# Side chain by side chain: a minibinder for a Thermofilum methyltransferase

The surface this binder covers takes in a patch of β-sheet, the loops around it and charged side chains on neighboring helices. It belongs to a methylated-DNA-[protein]-cysteine S-methyltransferase DNA binding domain-containing protein from Thermofilum. All structures and binding effects described here are computed, not measured.

Target sequence: MEYGCFSTKLGKLCGLVDGGKVFYLDTLDVPEYRKHPQGSFIRLLEKELTEYLDGKRQIFSFKPVVQGPYSRRRVLEEVTRIPCGKTITYKELAVSAGIRSPRLVGRILSENNILIIIPCHRVVSVKGLGGYKLGVDVKKMLLDLERSMCGDGNGR

Starting binder, a helical design of 72 residues: SVRRELLEALRKAARNGGNPEARREAERLAAEFIAQHDKMPLEEAERMIASMTPEEKNAYFIWLRALLLRMQ

Structure prediction before any mutation:
Amino acid sequence: MEYGCFSTKLGKLCGLVDGGKVFYLDTLDVPEYRKHPQGSFIRLLEKELTEYLDGKRQIFSFKPVVQGPYSRRRVLEEVTRIPCGKTITYKELAVSAGIRSPRLVGRILSENNILIIIPCHRVVSVKGLGGYKLGVDVKKMLLDLERSMCGDGNGR
Amino acid sequence: SVRRELLEALRKAARNGGNPEARREAERLAAEFIAQHDKMPLEEAERMIASMTPEEKNAYFIWLRALLLRMQ
């Protein structure tokens, strides 16, 4: 298990990894995780996130360890399948995850702490972007970045 | 509060590779918290946690700790 915080275009991000598996990637520095060394996998995570934010990487070599009770794992697994440059709606996500409550889906997404690698920014409302943990401006920036580098055939 | 007790239990469960008693206490408090947080029966929350693999529980506790720290 390795832990470290690093600066990105999004600000400070802190990651908890074990080899190519990510357990945490978020803005909050967790003091209890500092007992873990900052090693080569944290440096690789920082490198890949920098490349992604620069529009030079579409696919991470890291896999998220999906978290929480069954409904949360179902929702986050479905989110992880959304391709770069594509979006789905909260309703579509609820249907594909087998969850009857769009409000529960929205809360599950707001509590995602493996940012970017579980791409909850790719889930939008029918009327606009919807919310995002790092704010709507960051969500728009990530979606614009992905549209540019991954290609969205219809741009919608 | 349940949030403070759970955060402390999660911290103790993480120390020295996780004392089995501290881990069981963290699981019990996590079930109580999630049952309230997700509005499900306590027994359902307990079964969900008990069905997790060790890696799944570890990821779950990591998530809970971060969630609880943001709530404070």

Each candidate is made from the best design so far and compared with it. Substitutions are always in the binder.

## Polar contacts and the sheet

What does p.His37Phe do on the binder's second helix, where histidine lies against target Arg107 and hydrogen-bonds to its backbone and to Glu111? Predicted binding is far weaker. No reliable bound arrangement emerges, plausibly because a phenyl ring cannot supply histidine's hydrogen bonds.

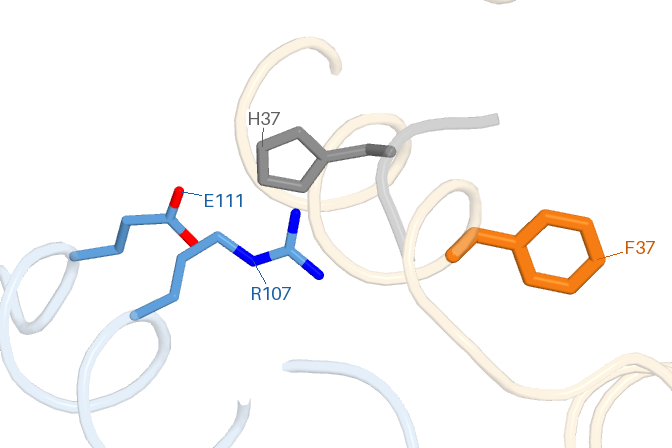
Here p.His37Phe is overlaid on the earlier pose near target Arg107 and Glu111, with the old side chain gray, the new one orange and target residues blue. Throughout, dashed lines are the polar contacts of just the one model drawn; only those that persist from model to model count as bonds in the text.

How does p.Leu69Pro fare, replacing a fourth-helix leucine that rests on target Leu28 and Val30? This candidate is expected to be a much weaker binder, and its placement is uncertain. Proline probably distorts the helix while giving up a hydrophobic contact.

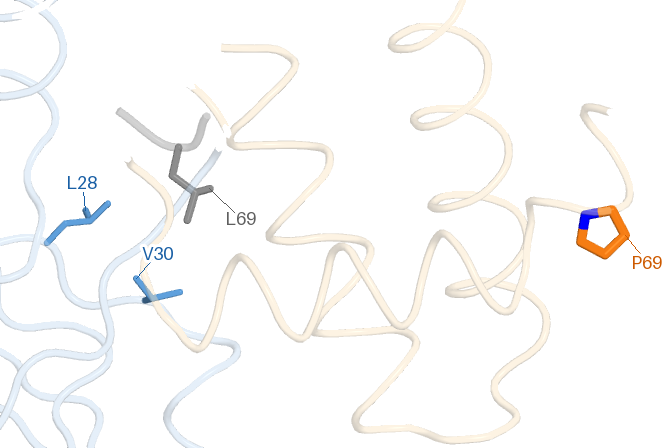
The p.Leu69Pro substitution is overlaid on the earlier pose beside target Leu28 and Val30.

What about p.Arg11Asn with p.Ile62Glu? Binder Arg11 touches target Glu32, while Ile62 sits among target Leu16, Phe23, Tyr24 and Tyr33. The pair is computed to be highly unfavorable and yields no dependable complex. Burying a carboxylate in that hydrophobic patch is a likely cost, though the two effects cannot be separated.

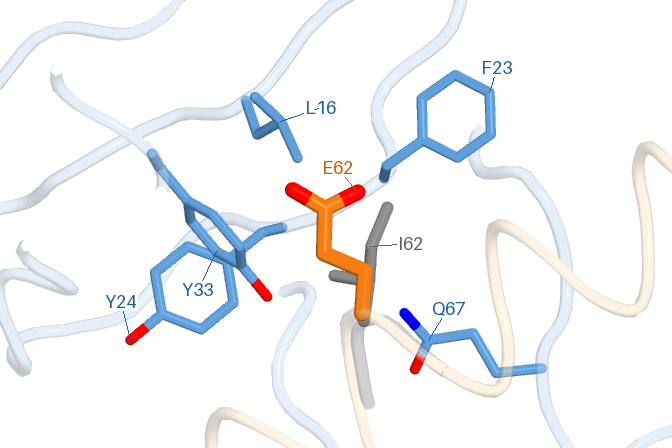
Target Leu16, Phe23, Tyr24 and Tyr33 surround p.Ile62Glu, superimposed on the earlier pose.

## Along the fourth helix

What follows from p.Tyr60Leu, where the tyrosine lies against Gly68 in a target loop? Predicted binding is far stronger, making this the best design so far. Leucine keeps the Gly68 contact, binder Trp63 gains target Gly68 and Pro69, and binder Glu56 forms a salt bridge with target Arg73, although His37 loses its packing against target Arg107. Shedding the tyrosine hydroxyl may let the helix settle better against the loop.

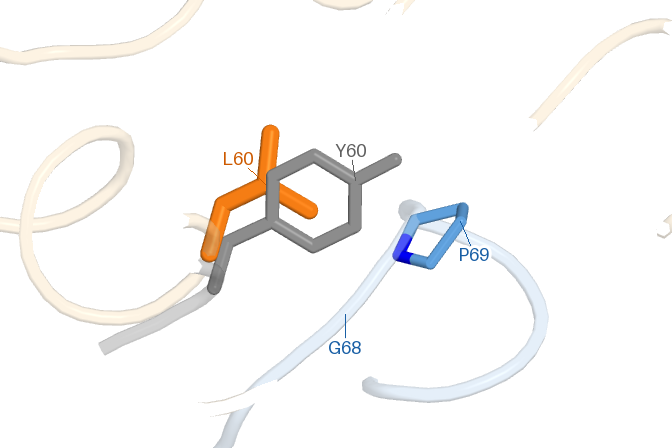
The p.Tyr60Leu substitution appears beside target Gly68 and Pro69.

How do p.Ala66Arg and p.Leu67Phe behave together, at positions touching target Tyr24 and Glu111 respectively? The result is expected to be a far weaker binder, with no trustworthy placement. Two enlarged neighbors may crowd the interface, but neither can be singled out here.

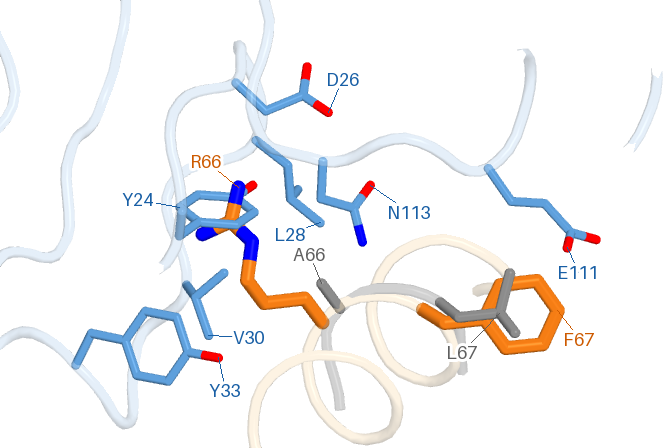
Both p.Ala66Arg and p.Leu67Phe are overlaid on the earlier pose near target Tyr24, Asp26, Glu111 and Asn113.

What happens with p.Arg65Phe? The arginine contacts target Val30, Glu32 and Tyr33, forming a salt bridge with Glu32. Predicted binding is about the same, so the substitution is set aside. Phenylalanine touches the same residues, and its ring may roughly repay the lost charge pair.

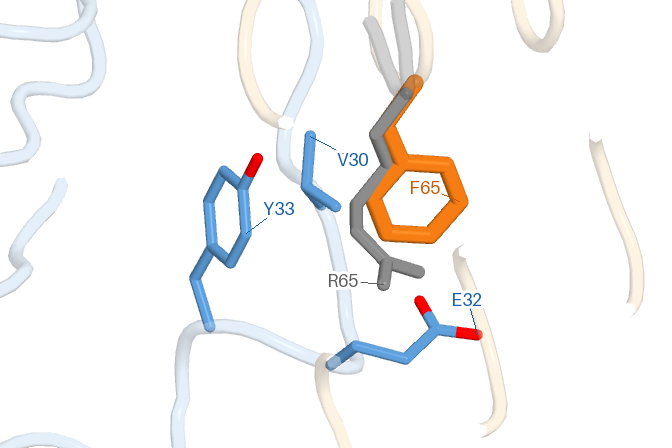
Target Val30, Glu32 and Tyr33 flank p.Arg65Phe.

Where does p.Leu29Val with p.Trp63Tyr lead? Binder Leu29 has no consistent target contact, whereas Trp63 touches target Gln67, Gly68, Pro69 and Arg72 and hydrogen-bonds to the Glu111 backbone. The combination is computed to be strongly unfavorable. Tyrosine still hydrogen-bonds to Glu111 but loses Pro69, and valine may disturb the binder's own fold.

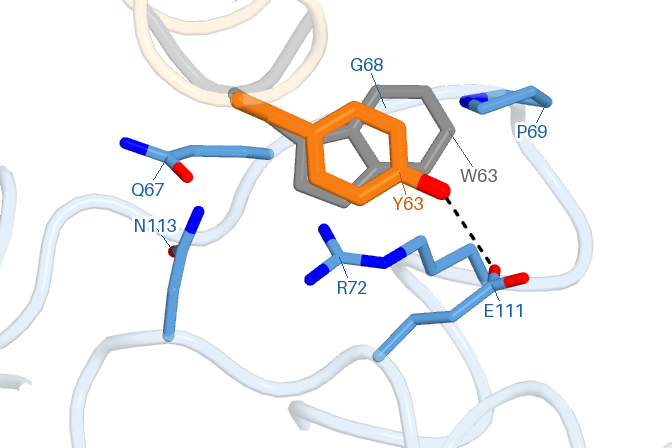
The p.Trp63Tyr substitution is shown with target Gln67, Gly68, Pro69, Arg72 and Glu111.

What does p.Leu67Phe do alone, replacing the leucine against target Glu111? Predicted binding is much weaker. The ring still meets Glu111, but binder Trp63 trades target Gly68 for Asn113, and binder Leu69 loses target Val30. The extra bulk seems to shift the helix, and could be enough to explain the earlier result with p.Ala66Arg.

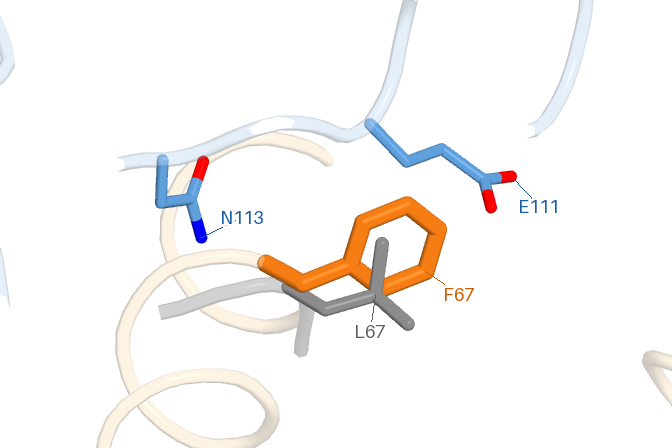
Target Glu111 and Asn113 lie beside p.Leu67Phe.

And p.Trp63Tyr alone, replacing the tryptophan that spans the target's Gln67 to Pro69 loop, Arg72 and Glu111? It is expected to be a weaker binder. Tyrosine keeps Arg72 and a hydrogen bond to Glu111 but lets go of the loop, suggesting that the larger indole is needed to cover the site. The loss is smaller than with p.Leu29Val included, so that substitution probably carries its own cost.

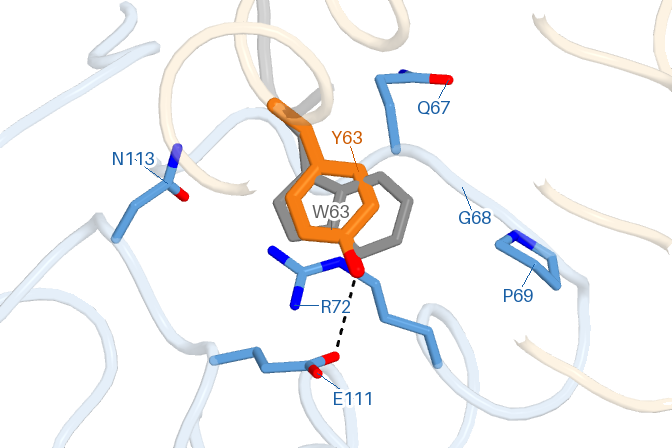
The single substitution p.Trp63Tyr is drawn with target Gln67, Gly68, Pro69, Arg72 and Glu111.

How does the sheet respond to p.Ile62Trp? The isoleucine touches target Leu16 and Phe23, with a backbone hydrogen bond to Tyr33. The change is computed to be very unfavorable, leaving the binding mode unresolved. Tryptophan is hydrophobic but probably too large for this space.

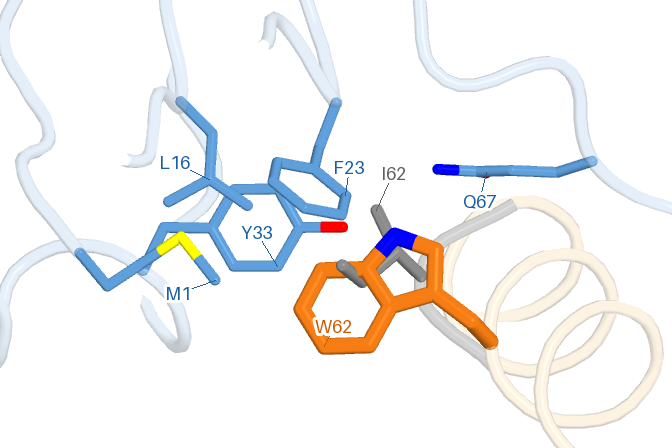
The p.Ile62Trp substitution appears among target Met1, Leu16, Phe23, Tyr33 and Gln67.

## The middle helices and the target's Pro69 loop

What comes of p.Ile34Thr, where isoleucine leans on target Pro69? Predicted binding is far weaker, and the binder cannot be placed reliably. A smaller, polar side chain may weaken both the proline contact and the packing between the binder's helices.

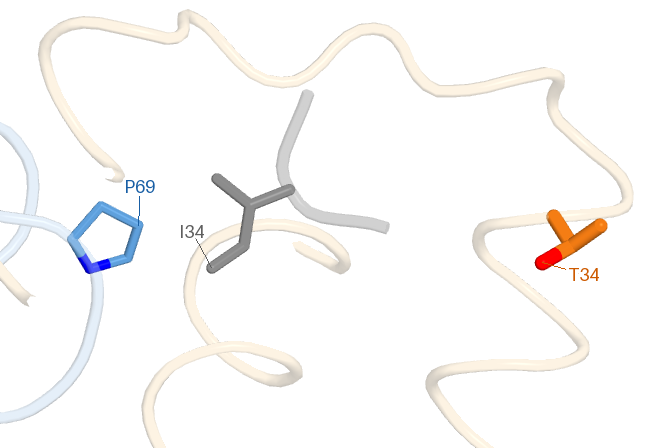
Target Pro69 is shown with p.Ile34Thr superimposed on the earlier pose.

What if p.Asp38Glu accompanies p.Met48Trp? Binder Asp38 forms salt bridges with target Arg72 and Arg107, and Met48 touches target Pro69 and Tyr70. This candidate is expected to bind much more weakly. Glu38 meets Pro69 but makes neither salt bridge, while Trp48 lies on Gly68 and Pro69. The longer acid may misplace its charge, though the bulky tryptophan could equally be responsible.

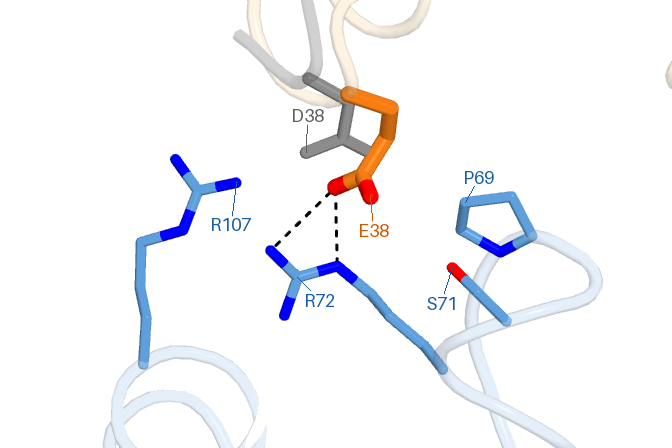
The p.Asp38Glu substitution is drawn with target Pro69, Ser71, Arg72 and Arg107.

What is the effect of p.Ala22Glu, at a second-helix position with no lasting target contact? It is computed to be favorable and joins Leu60 in the best design so far. Glu22 also stays clear of the target. Elsewhere, binder Asp38 and Met40 gain target Pro69 and His37 regains its packing against Arg107, while other contacts go, including the salt bridge to target Arg73. These shifts do not clearly explain the gain.

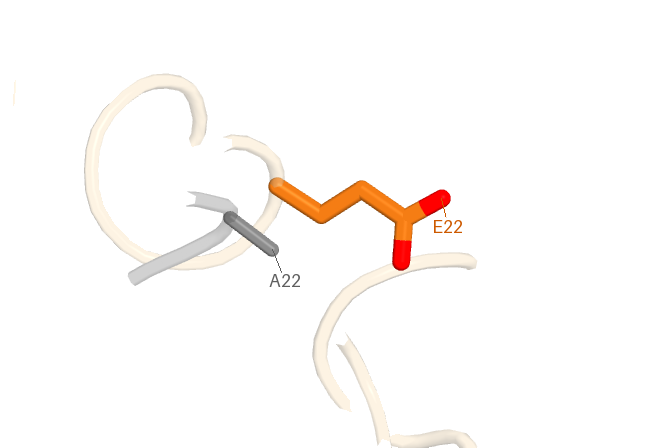
The p.Ala22Glu substitution has no target residue near enough to be drawn.

How do p.Met48Val and p.Leu69Ala fare together? Binder Met48 now touches target Gly68, and Leu69 covers target Leu28 and Val30. Predicted binding is weaker. Val48 reaches Pro69 instead, and Ala69 only grazes Leu28, Val30 and Pro31. Lost hydrophobic coverage is a plausible cause, although either substitution could contribute.

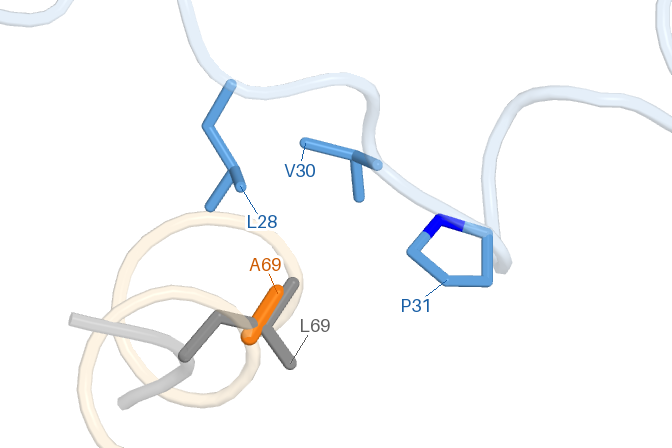
Target Leu28, Val30 and Pro31 are shown around p.Leu69Ala.

What about p.Ile34Tyr, with the isoleucine now just brushing target Pro69? The substitution is computed to be highly unfavorable. Tyrosine rests against Pro69, but binder Asp38 and Met40 lose that contact, and Arg11 loses its salt bridge to target Glu32. Taken with threonine, this suggests that position 34 needs a medium-sized nonpolar side chain to keep its neighbors in place.

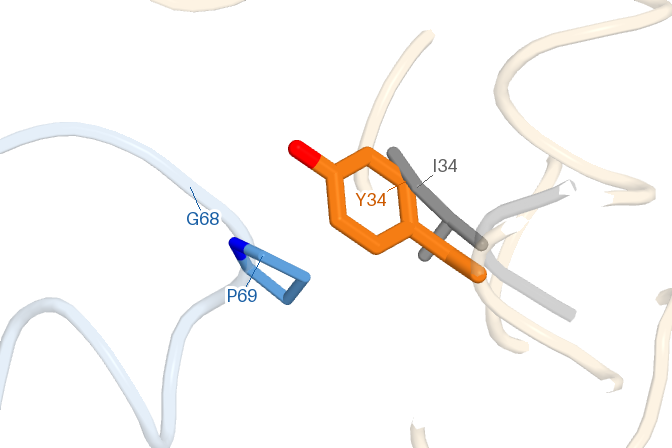
The p.Ile34Tyr substitution sits beside target Gly68 and Pro69.

## Around the target's Tyr24 and Tyr33

What do p.Asn58Asp and p.Ala66Ser change, when the asparagine only skims target Met1 and the alanine rests on Tyr24? Predicted binding is essentially unchanged, and the pair is not kept. Both new residues retain the old contacts, so serine appears small enough for position 66.

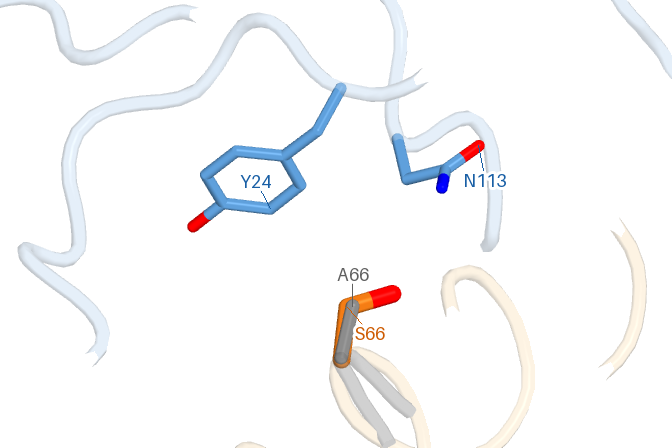
Target Tyr24 and Asn113 accompany p.Ala66Ser.

How does p.Arg65Phe combine with p.Ala66Ser? Here binder Arg65 touches and hydrogen-bonds to target Tyr33, and Ala66 meets target Tyr24. The candidate is expected to be a stronger binder and becomes the best design so far. Phe65 spreads across target Val30, Glu32 and Tyr33, Ser66 keeps Tyr24, and binder Ala14 gains Glu32 and Tyr33. Broader packing may explain the benefit, but each substitution appears earlier in a neutral candidate, so neither earns the credit alone.

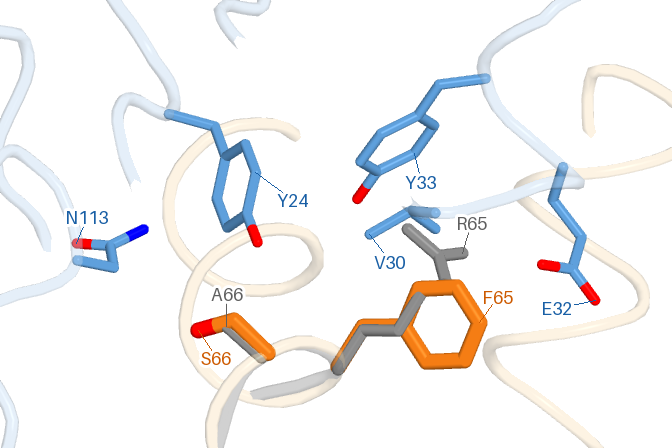
Both p.Arg65Phe and p.Ala66Ser are drawn with target Tyr24, Val30, Glu32 and Tyr33.

What results from p.Leu60Phe with p.Ile62Val? Binder Leu60 touches target Gln67, and Ile62 contacts target Leu16, Phe23, Tyr24 and Tyr33. Predicted binding holds about level, so neither is carried forward. Phe60 adds target Gly68 as binder Trp63 loses it, and Val62 keeps isoleucine's partners. Unless the two effects cancel, this hints that the original Tyr60 is hampered more by its hydroxyl than by its ring.

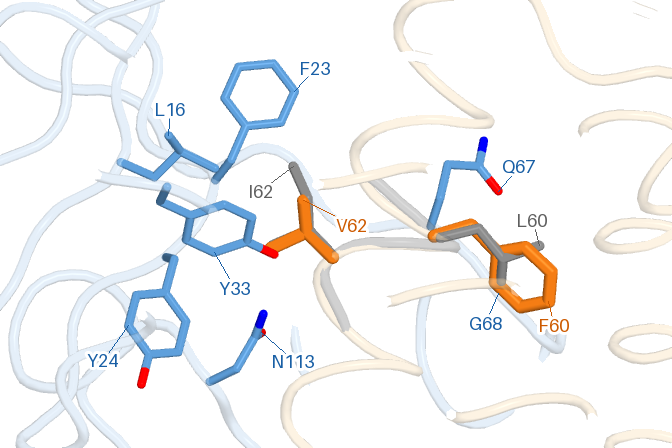
The substitutions p.Leu60Phe and p.Ile62Val appear with target Leu16, Phe23, Tyr24, Tyr33, Gln67 and Gly68.

## The whole interface

The best design overall carries p.Ala22Glu, p.Tyr60Leu, p.Arg65Phe and p.Ala66Ser. Its predicted binding is far stronger than the starting binder's, and its interface is modelled with confidence.

Its sequence: SVRRELLEALRKAARNGGNPEERREAERLAAEFIAQHDKMPLEEAERMIASMTPEEKNALFIWLFSLLLRMQ

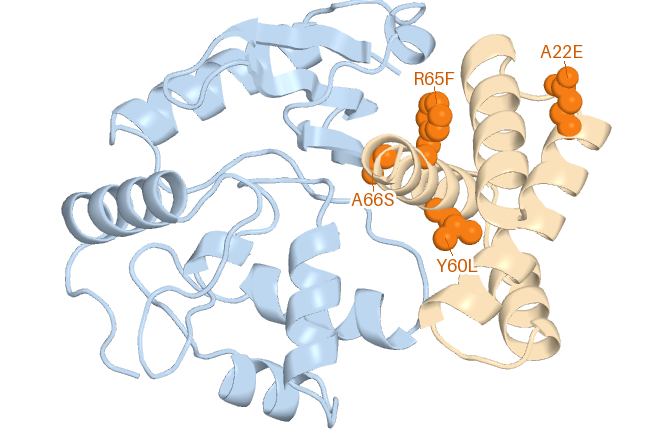
The whole complex shows the target in pale blue and the binder in pale orange, with side chains that differ from the start as orange spheres.

The predictions favor a binder whose fourth helix presents carefully sized hydrophobic side chains. They prefer a compact branched residue at 62 against the target's sheet, tryptophan at 63 between the Pro69 loop and Glu111, and leucines at 67 and 69. At binder position 60, leucine does far better than tyrosine, and phenylalanine is tolerated alongside Val62. Phenylalanine at 65 with a small serine at 66 suits the surface around target Tyr33 and Tyr24.

On the binder's second helix, the predictions favor His37 for hydrogen bonding, Ile34 for fit and probably Asp38 for pairing with target Arg107, while Glu22 helps without direct contact. They argue against proline at 69, against enlarging 34, 62 or 67 to an aromatic residue and, less directly, against a charge in the hydrophobic patch beneath position 62.